# Fitting a helical minibinder to charged loops on IMP dehydrogenase

A protein surface made of charged loops poses an awkward chemical problem. Its acidic and basic side chains are already well served by water, and a binder must repay the cost of displacing that water with little nonpolar area to work on. The site considered here, on inosine-5'-monophosphate dehydrogenase from Streptomyces, is such a surface, and the binder is a helical protein of 66 residues.

Target sequence: MQHRTIGDLMTRPVVHVRTDTTFKAVVATLAHNDVTAVPVVDDIGRPVGVVSEADLVRRIAQRPDPAGPTRLPEPTDRSTGENVTVEELMTTPAVCARPEWTVVEAARIMVAEGVKRLPVVDEAERLVGIVSRGDLLRVFLRRDDSQREEISRDVLVRTLGLAPADMTVEVDEGQVTIAALLDDAQLVPVVERLCLGVDGVVSVDMHVSGRGAGTGPVGTRD

Starting binder: MTLEEFRRMVERMTYDEAKALLQRYYAEYDRMKAEGLSKTAAGRRKLEEVKIAAEVVAAKYRARLQ

Backbone model:
Amino acid sequence: MQHRTIGDLMTRPVVHVRTDTTFKAVVATLAHNDVTAVPVVDDIGRPVGVVSEADLVRRIAQRPDPAGPTRLPEPTDRSTGENVTVEELMTTPAVCARPEWTVVEAARIMVAEGVKRLPVVDEAERLVGIVSRGDLLRVFLRRDDSQREEISRDVLVRTLGLAPADMTVEVDEGQVTIAALLDDAQLVPVVERLCLGVDGVVSVDMHVSGRGAGTGPVGTRD
Amino acid sequence: MTLEEFRRMVERMTYDEAKALLQRYYAEYDRMKAEGLSKTAAGRRKLEEVKIAAEVVAAKYRARLQ
Repeated sequence: MQHRTIGDLMTRPVVHVRTDTTFKAVVATLAHNDVTAVPVVDDIGRPVGVVSEADLVRRIAQRPDPAGPTRLPEPTDRSTGENVTVEELMTTPAVCARPEWTVVEAARIMVAEGVKRLPVVDEAERLVGIVSRGDLLRVFLRRDDSQREEISRDVLVRTLGLAPADMTVEVDEGQVTIAALLDDAQLVPVVERLCLGVDGVVSVDMHVSGRGAGTGPVGTRD
Repeated sequence: MTLEEFRRMVERMTYDEAKALLQRYYAEYDRMKAEGLSKTAAGRRKLEEVKIAAEVVAAKYRARLQ
């Protein structure tokens, strides 16, 4: 987790709208791009807010209900639908992330600010991407499996020539446990060093047997 | 001063100087917008200068990471 940044995870190109974008145009943008929220930018490209489906629904809920028991429909001078711009609808100020932030930093900001996604800005404060809570969580789901696969295939099989049947690799939050049959016990320090070089590995615990003695269920003693 | 000459001027700045200029230019352009002047020739010129300065700041930052 310490080596994964928001720049690696963020969505780009980033769908966005401008401050003068109308309600209807925002609805169309969300639907056409199959997204639930987009950043709002000024004419320089700096995020000034985020507009979401929740913002749009809140605006609809504020519309007069012409089916109300005592009211006749009236023309409204300021329609709550089509003439409203995103500047009036959006969540402000924009809470943004940087590409060099870690997943943990982004998660802390999302929790502290109560937001589900962060526009990502460059050093000039211009929009370059967006990251969601789901993007952060998916990192956790793949990390142990990704490390296990890299260790099994790239370190043990490709570099050291071990057969998949001669090894078991388990990973739990960067803690690697290996059970392997090695012909040469002098390889143990080499394996440990190579596994510790895999991104996010914290520790390696190896359990090694030699092929010559104690390898079969029958004749385990020779 | 042409926009090309402006770019070269900002490129000669240190990162900190270029960043400070960008922030001043953001504030100036934001004031122009608030006064209804963003579509004048002066406003359009300022917008182009802001865009150039932002590009240069971003490039200088990336160079510092290397």

The site joins one target loop bearing D43, I44 and R46 with another running from D122 to R126. The binder faces them with helices 2 and 3. All structures and binding effects described here are computed, not measured.

## Round 1: K19T

The binder's K19, on helix 2, forms a salt bridge with target E123. If K19T is tested, it should come out far behind the starting design. The variant cannot be placed reliably on the target, so its contacts are unknown, but a short, neutral threonine could not preserve that bridge. K19 stays.

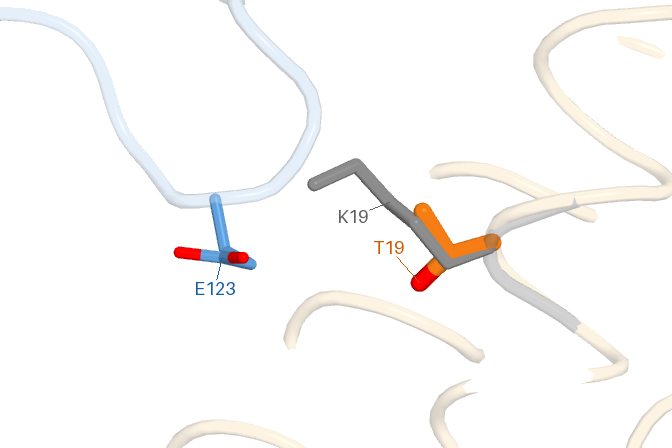
K19T laid onto the earlier pose near target E123, with the old side chain gray, the new one orange and target residues blue. Dashes in these pictures mark polar contacts in a single prediction; some don't hold up in repeat predictions, and the text doesn't count them.

## Round 2: Y61R

On helix 3, the binder's Y61 rests against target E123. Y61R, applied to this binder, yields a looser predicted complex, and the starting design stands. No dependable pose emerges to explain why, though offering E123 an opposite charge appears not to be enough.

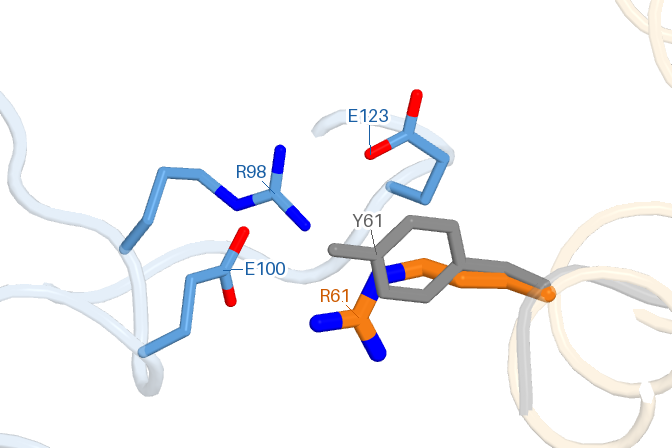
Y61R laid onto the earlier pose, with target R98, E100 and E123.

## Round 3: Y26N

The binder's Y26, on helix 2, lies against target I44 and R46 and hydrogen-bonds to the backbone of A124. What Y26N does to predicted binding, relative to the start, is reduce it, so Y26 stays. The variant's placement is uncertain, but asparagine is probably too short to span both loops.

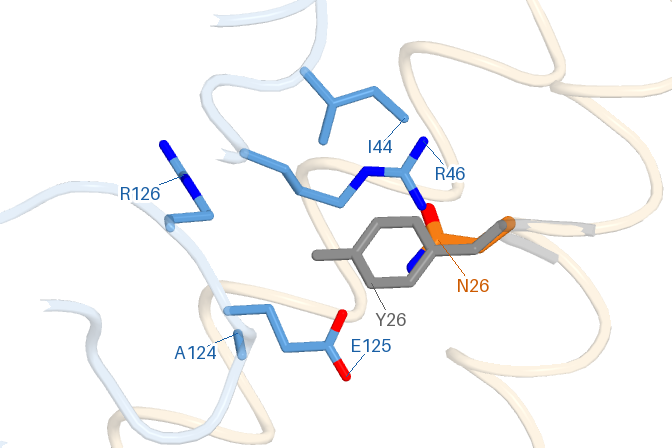
Y26N laid onto the earlier pose, with target I44, R46 and A124 to R126.

## Round 4: E55D

The binder's E55, on helix 3, only grazes target R126. The E55D variant's predicted affinity increases, and the edit is carried forward. D55 forms a salt bridge with R126. Since the charge is unchanged, the likely benefit is geometric, with the shorter side chain holding its carboxylate where the arginine can meet it.

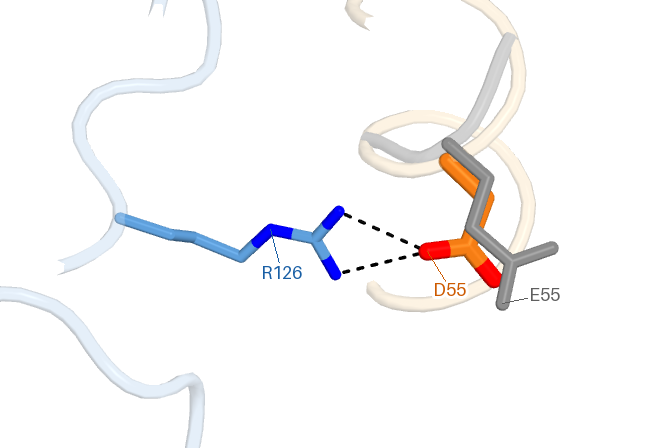
E55D beside target R126.

## Round 5: Y29M

On helix 2, the binder's Y29 hydrogen-bonds to target D43 and covers both D43 and I44. In comparison to the best design so far, the binder carrying Y29M shows a predicted loss of affinity and is set aside. Methionine retains only the I44 contact, and the salt bridge from binder K33 to D43 also disappears. The tyrosine may help organize this polar cluster.

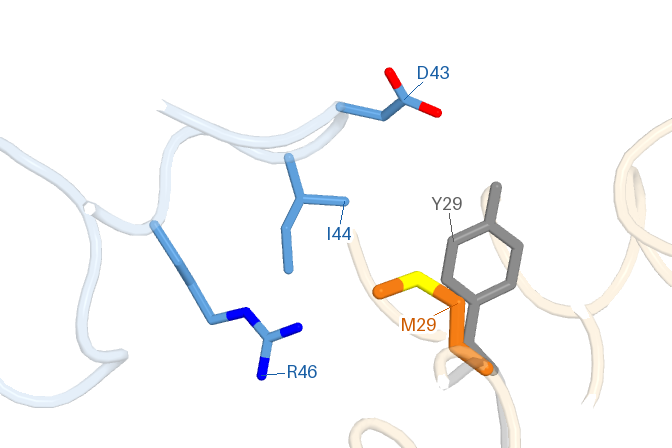
Y29M with target D43, I44 and R46.

## Round 6: Q23H/V50T

The binder's Q23, on helix 2, brushes target E125, while V50, on helix 3, sits against target I44. The prediction flags Q23H/V50T as an affinity gain, and both edits are kept. H23 and T50 touch much what their predecessors did. Elsewhere, binder Y26 gains contact with target E125, Y29 eases off target D43, and Y61 loses a hydrogen bond to target E100. These shifts do not clearly explain the gain, and neither edit can be credited alone.

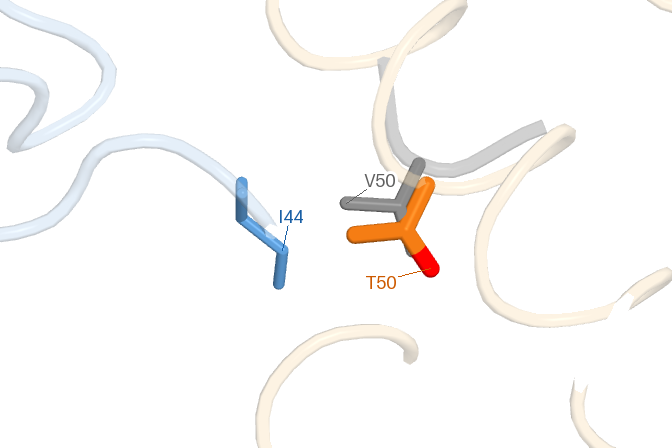
V50T beside target I44.

## Round 7: K39E/Y61E

The binder's K39 lies in a loop without lasting target contact, and Y61 leans on target E123. If K39E/Y61E is tested, it should fall far behind the best design so far. The binder adopts a different pose, in which E39 still makes no stable contact and E61 presses against target D42 and D43, hydrogen-bonding to the latter's backbone. Both edits make the binder more negative, which plausibly suits this acidic site poorly. Neither is kept.

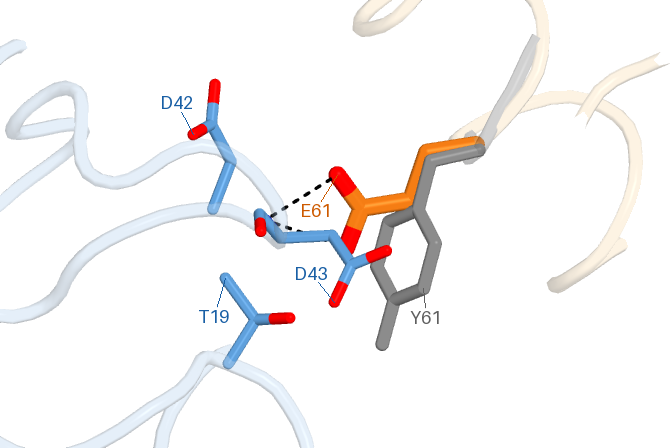
Y61E with the old binder laid onto the new pose, near target T19, D42 and D43.

## Round 8: A58P

The binder's A58, on helix 3, scarcely reaches target D122 and R126. A58P yields a tighter predicted binder and is carried forward. P58 nestles against target D122 and A124, binder A54 gains a backbone hydrogen bond to R126, and Y29 settles back onto target D43. The binder gives up its Y15 hydrogen bond and K19 salt bridge to target E123, along with the Y26 contact to target E125. Proline usually strains a helix, but here its compact ring may fit the loop well enough to outweigh these costs.

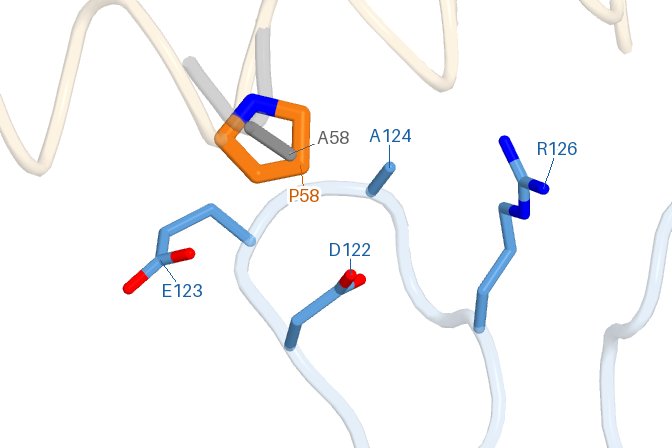
A58P with target D122, E123, A124 and R126.

## Round 9: Y26N

The binder's Y26 now lies against target A124 as well as I44 and R46, keeping its hydrogen bond to the A124 backbone. The expected effect of Y26N, relative to the best design so far, is to reduce binding. N26 touches only R46, and although binder T50 picks up contact with I44, this apparently cannot replace a ring that links both loops. Y26 is retained.

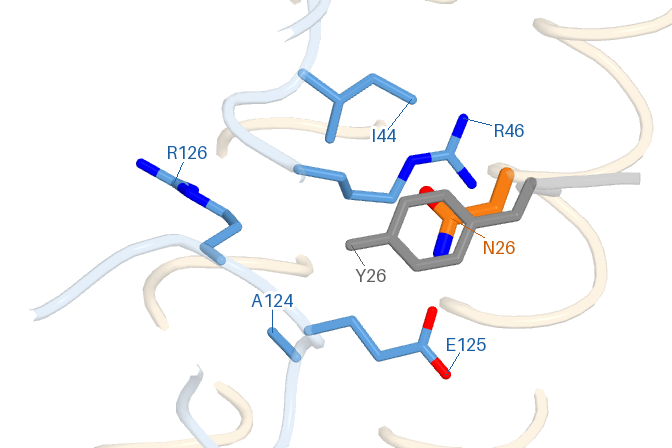
Y26N with target I44, R46 and A124 to R126.

## Round 10: A54Q/Y61E

On helix 3, the binder's A54 meets target R126 through close contact and a backbone hydrogen bond, while Y61 covers target E123. The A54Q/Y61E variant's predicted affinity decreases sharply, and the pair is dropped. Q54 keeps the R126 contacts, touches target A124 and hydrogen-bonds to the backbone of target I44, while E61 puts a like charge beside E123. Binder L47, V57 and P58 lose contact with target D43, E123 and D122, respectively. Crowding and repulsion could both contribute.

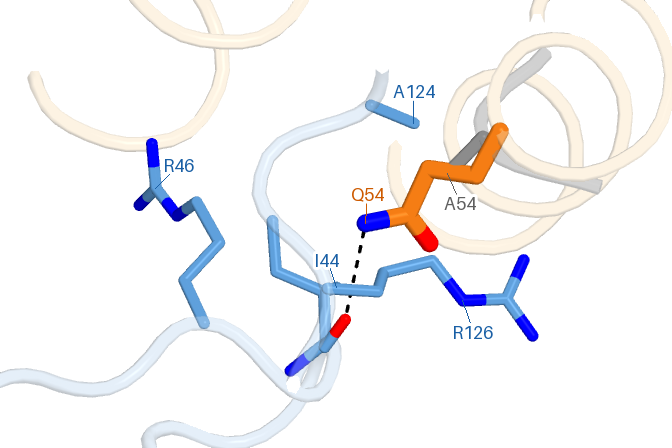
A54Q with target I44, R46, A124 and R126.

## Round 11: L22I

The binder's L22, on helix 2, abuts target A124. Compared with the best design so far, the binder carrying L22I shows essentially no change in predicted affinity, so L22 stays. Isoleucine keeps the A124 contact amid small rearrangements, including binder T50 replacing L47 against target I44. Either aliphatic shape seems to serve.

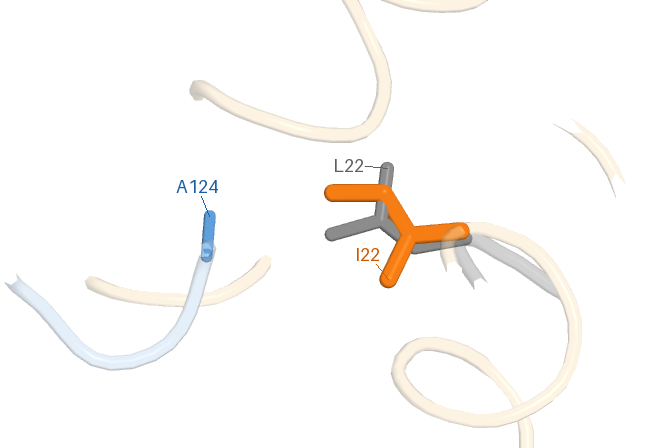
L22I beside target A124.

## Round 12: Y29N

The binder's Y29 lies across target D43 and I44, hydrogen-bonded to D43. Y29N is flagged for a predicted loss of affinity and is not kept. Like methionine, asparagine holds on to I44 but loses D43, and the binder's K33 salt bridge goes with it. Polarity alone seems insufficient without the reach of tyrosine.

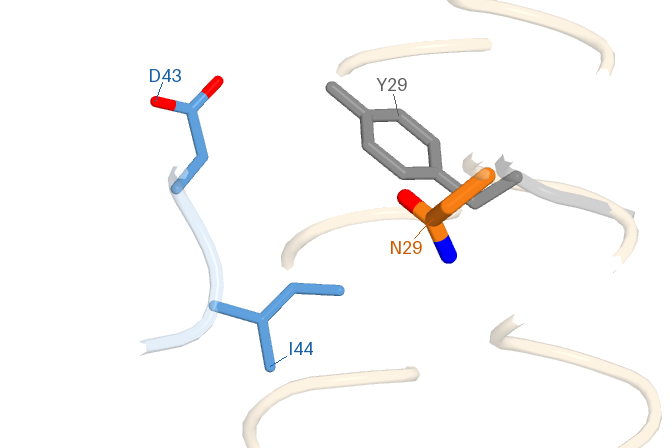
Y29N with target D43 and I44.

## Round 13: Y26L/Y61R

The binder's Y26 connects target I44 and R46 with A124, and Y61 rests on target E123. If tested, Y26L/Y61R should come out far behind the best design so far. L26 touches only I44, where binder T50 replaces L47, and binder A54 loses its backbone hydrogen bond to target R126. R61 does form a salt bridge with E123, apparently too little to offset the loss of both rings. The edits' shares cannot be separated, and neither is kept.

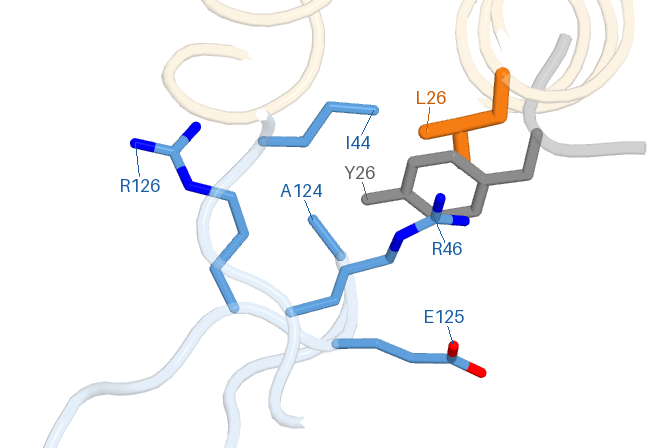
Y26L with target I44, R46 and A124 to R126.

## Round 14: A54Q

The binder's A54, which sits against target R126 and bonds to it through the backbone, is now edited alone. A54Q yields a looser predicted binder, so alanine stays. Q54 again adds contact with target A124 and a hydrogen bond to the I44 backbone, but binder L47 parts from target D43 and I44. The larger side chain probably makes its contacts at a neighbor's expense.

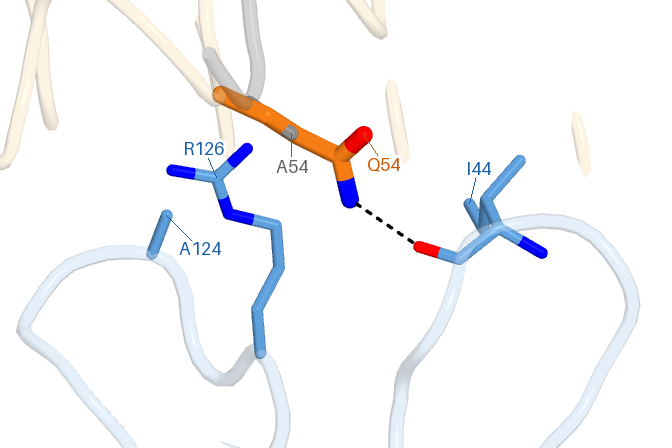
A54Q with target I44, A124 and R126.

## Round 15: E49Q/Y61E

On helix 3, the binder's E49 has no persistent target partner, whereas Y61 lies on target E123. What E49Q/Y61E does to modelled binding is reduce it, and neither edit is kept. Q49 remains unengaged, and E61 again sits beside the like charge of E123. Binder Y15 and K19 regain their bonds to E123, while Y29 eases off target D43. Every variant containing Y61E fares worse, which points to that edit, although it is never tried alone.

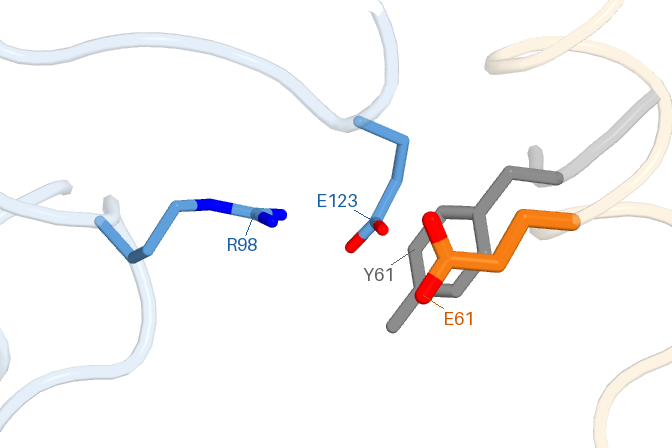
Y61E with target R98 and E123.

## What this target wants

The best design overall carries Q23H/V50T/E55D/A58P. Its interface is modelled with confidence, and it is predicted to bind far better than the start.

Final binder: MTLEEFRRMVERMTYDEAKALLHRYYAEYDRMKAEGLSKTAAGRRKLEETKIAADVVPAKYRARLQ

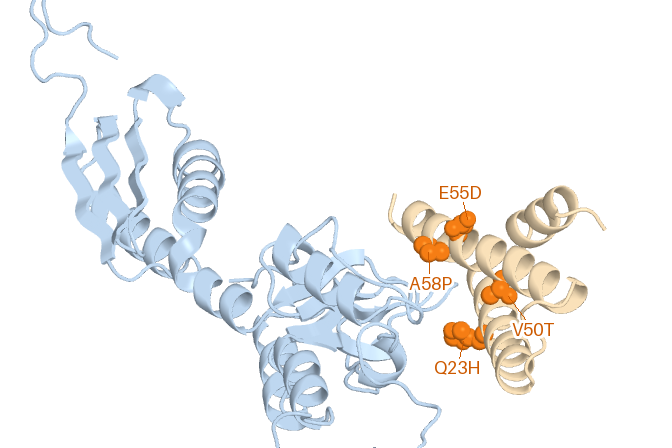
The final complex, with the target pale blue, the binder pale orange and side chains that differ from the start as orange spheres.

On binder helix 2, the predictions favor tyrosines that combine a broad ring with a hydrogen bond: Y26 spans the two target loops, and Y29 engages target D43 and I44. Beside them, binder D30 and K33 pair with target R46 and D43. Position 22 accepts leucine or isoleucine. Lysine is preferred to threonine at 19, although its salt bridge is absent from the final model.

On binder helix 3, the predictions favor compact residues facing the target's D122 to R126 loop: alanine at 54, aspartate at 55 and proline at 58. Binder L47 covers target D43 and I44, while V57 and Y61 lie against target E123. The predictions argue against smaller, nonaromatic replacements for the binder's tyrosines at 26 and 29, against added bulk at 54, and against trading the ring at 61 for a positive or, probably, a negative charge.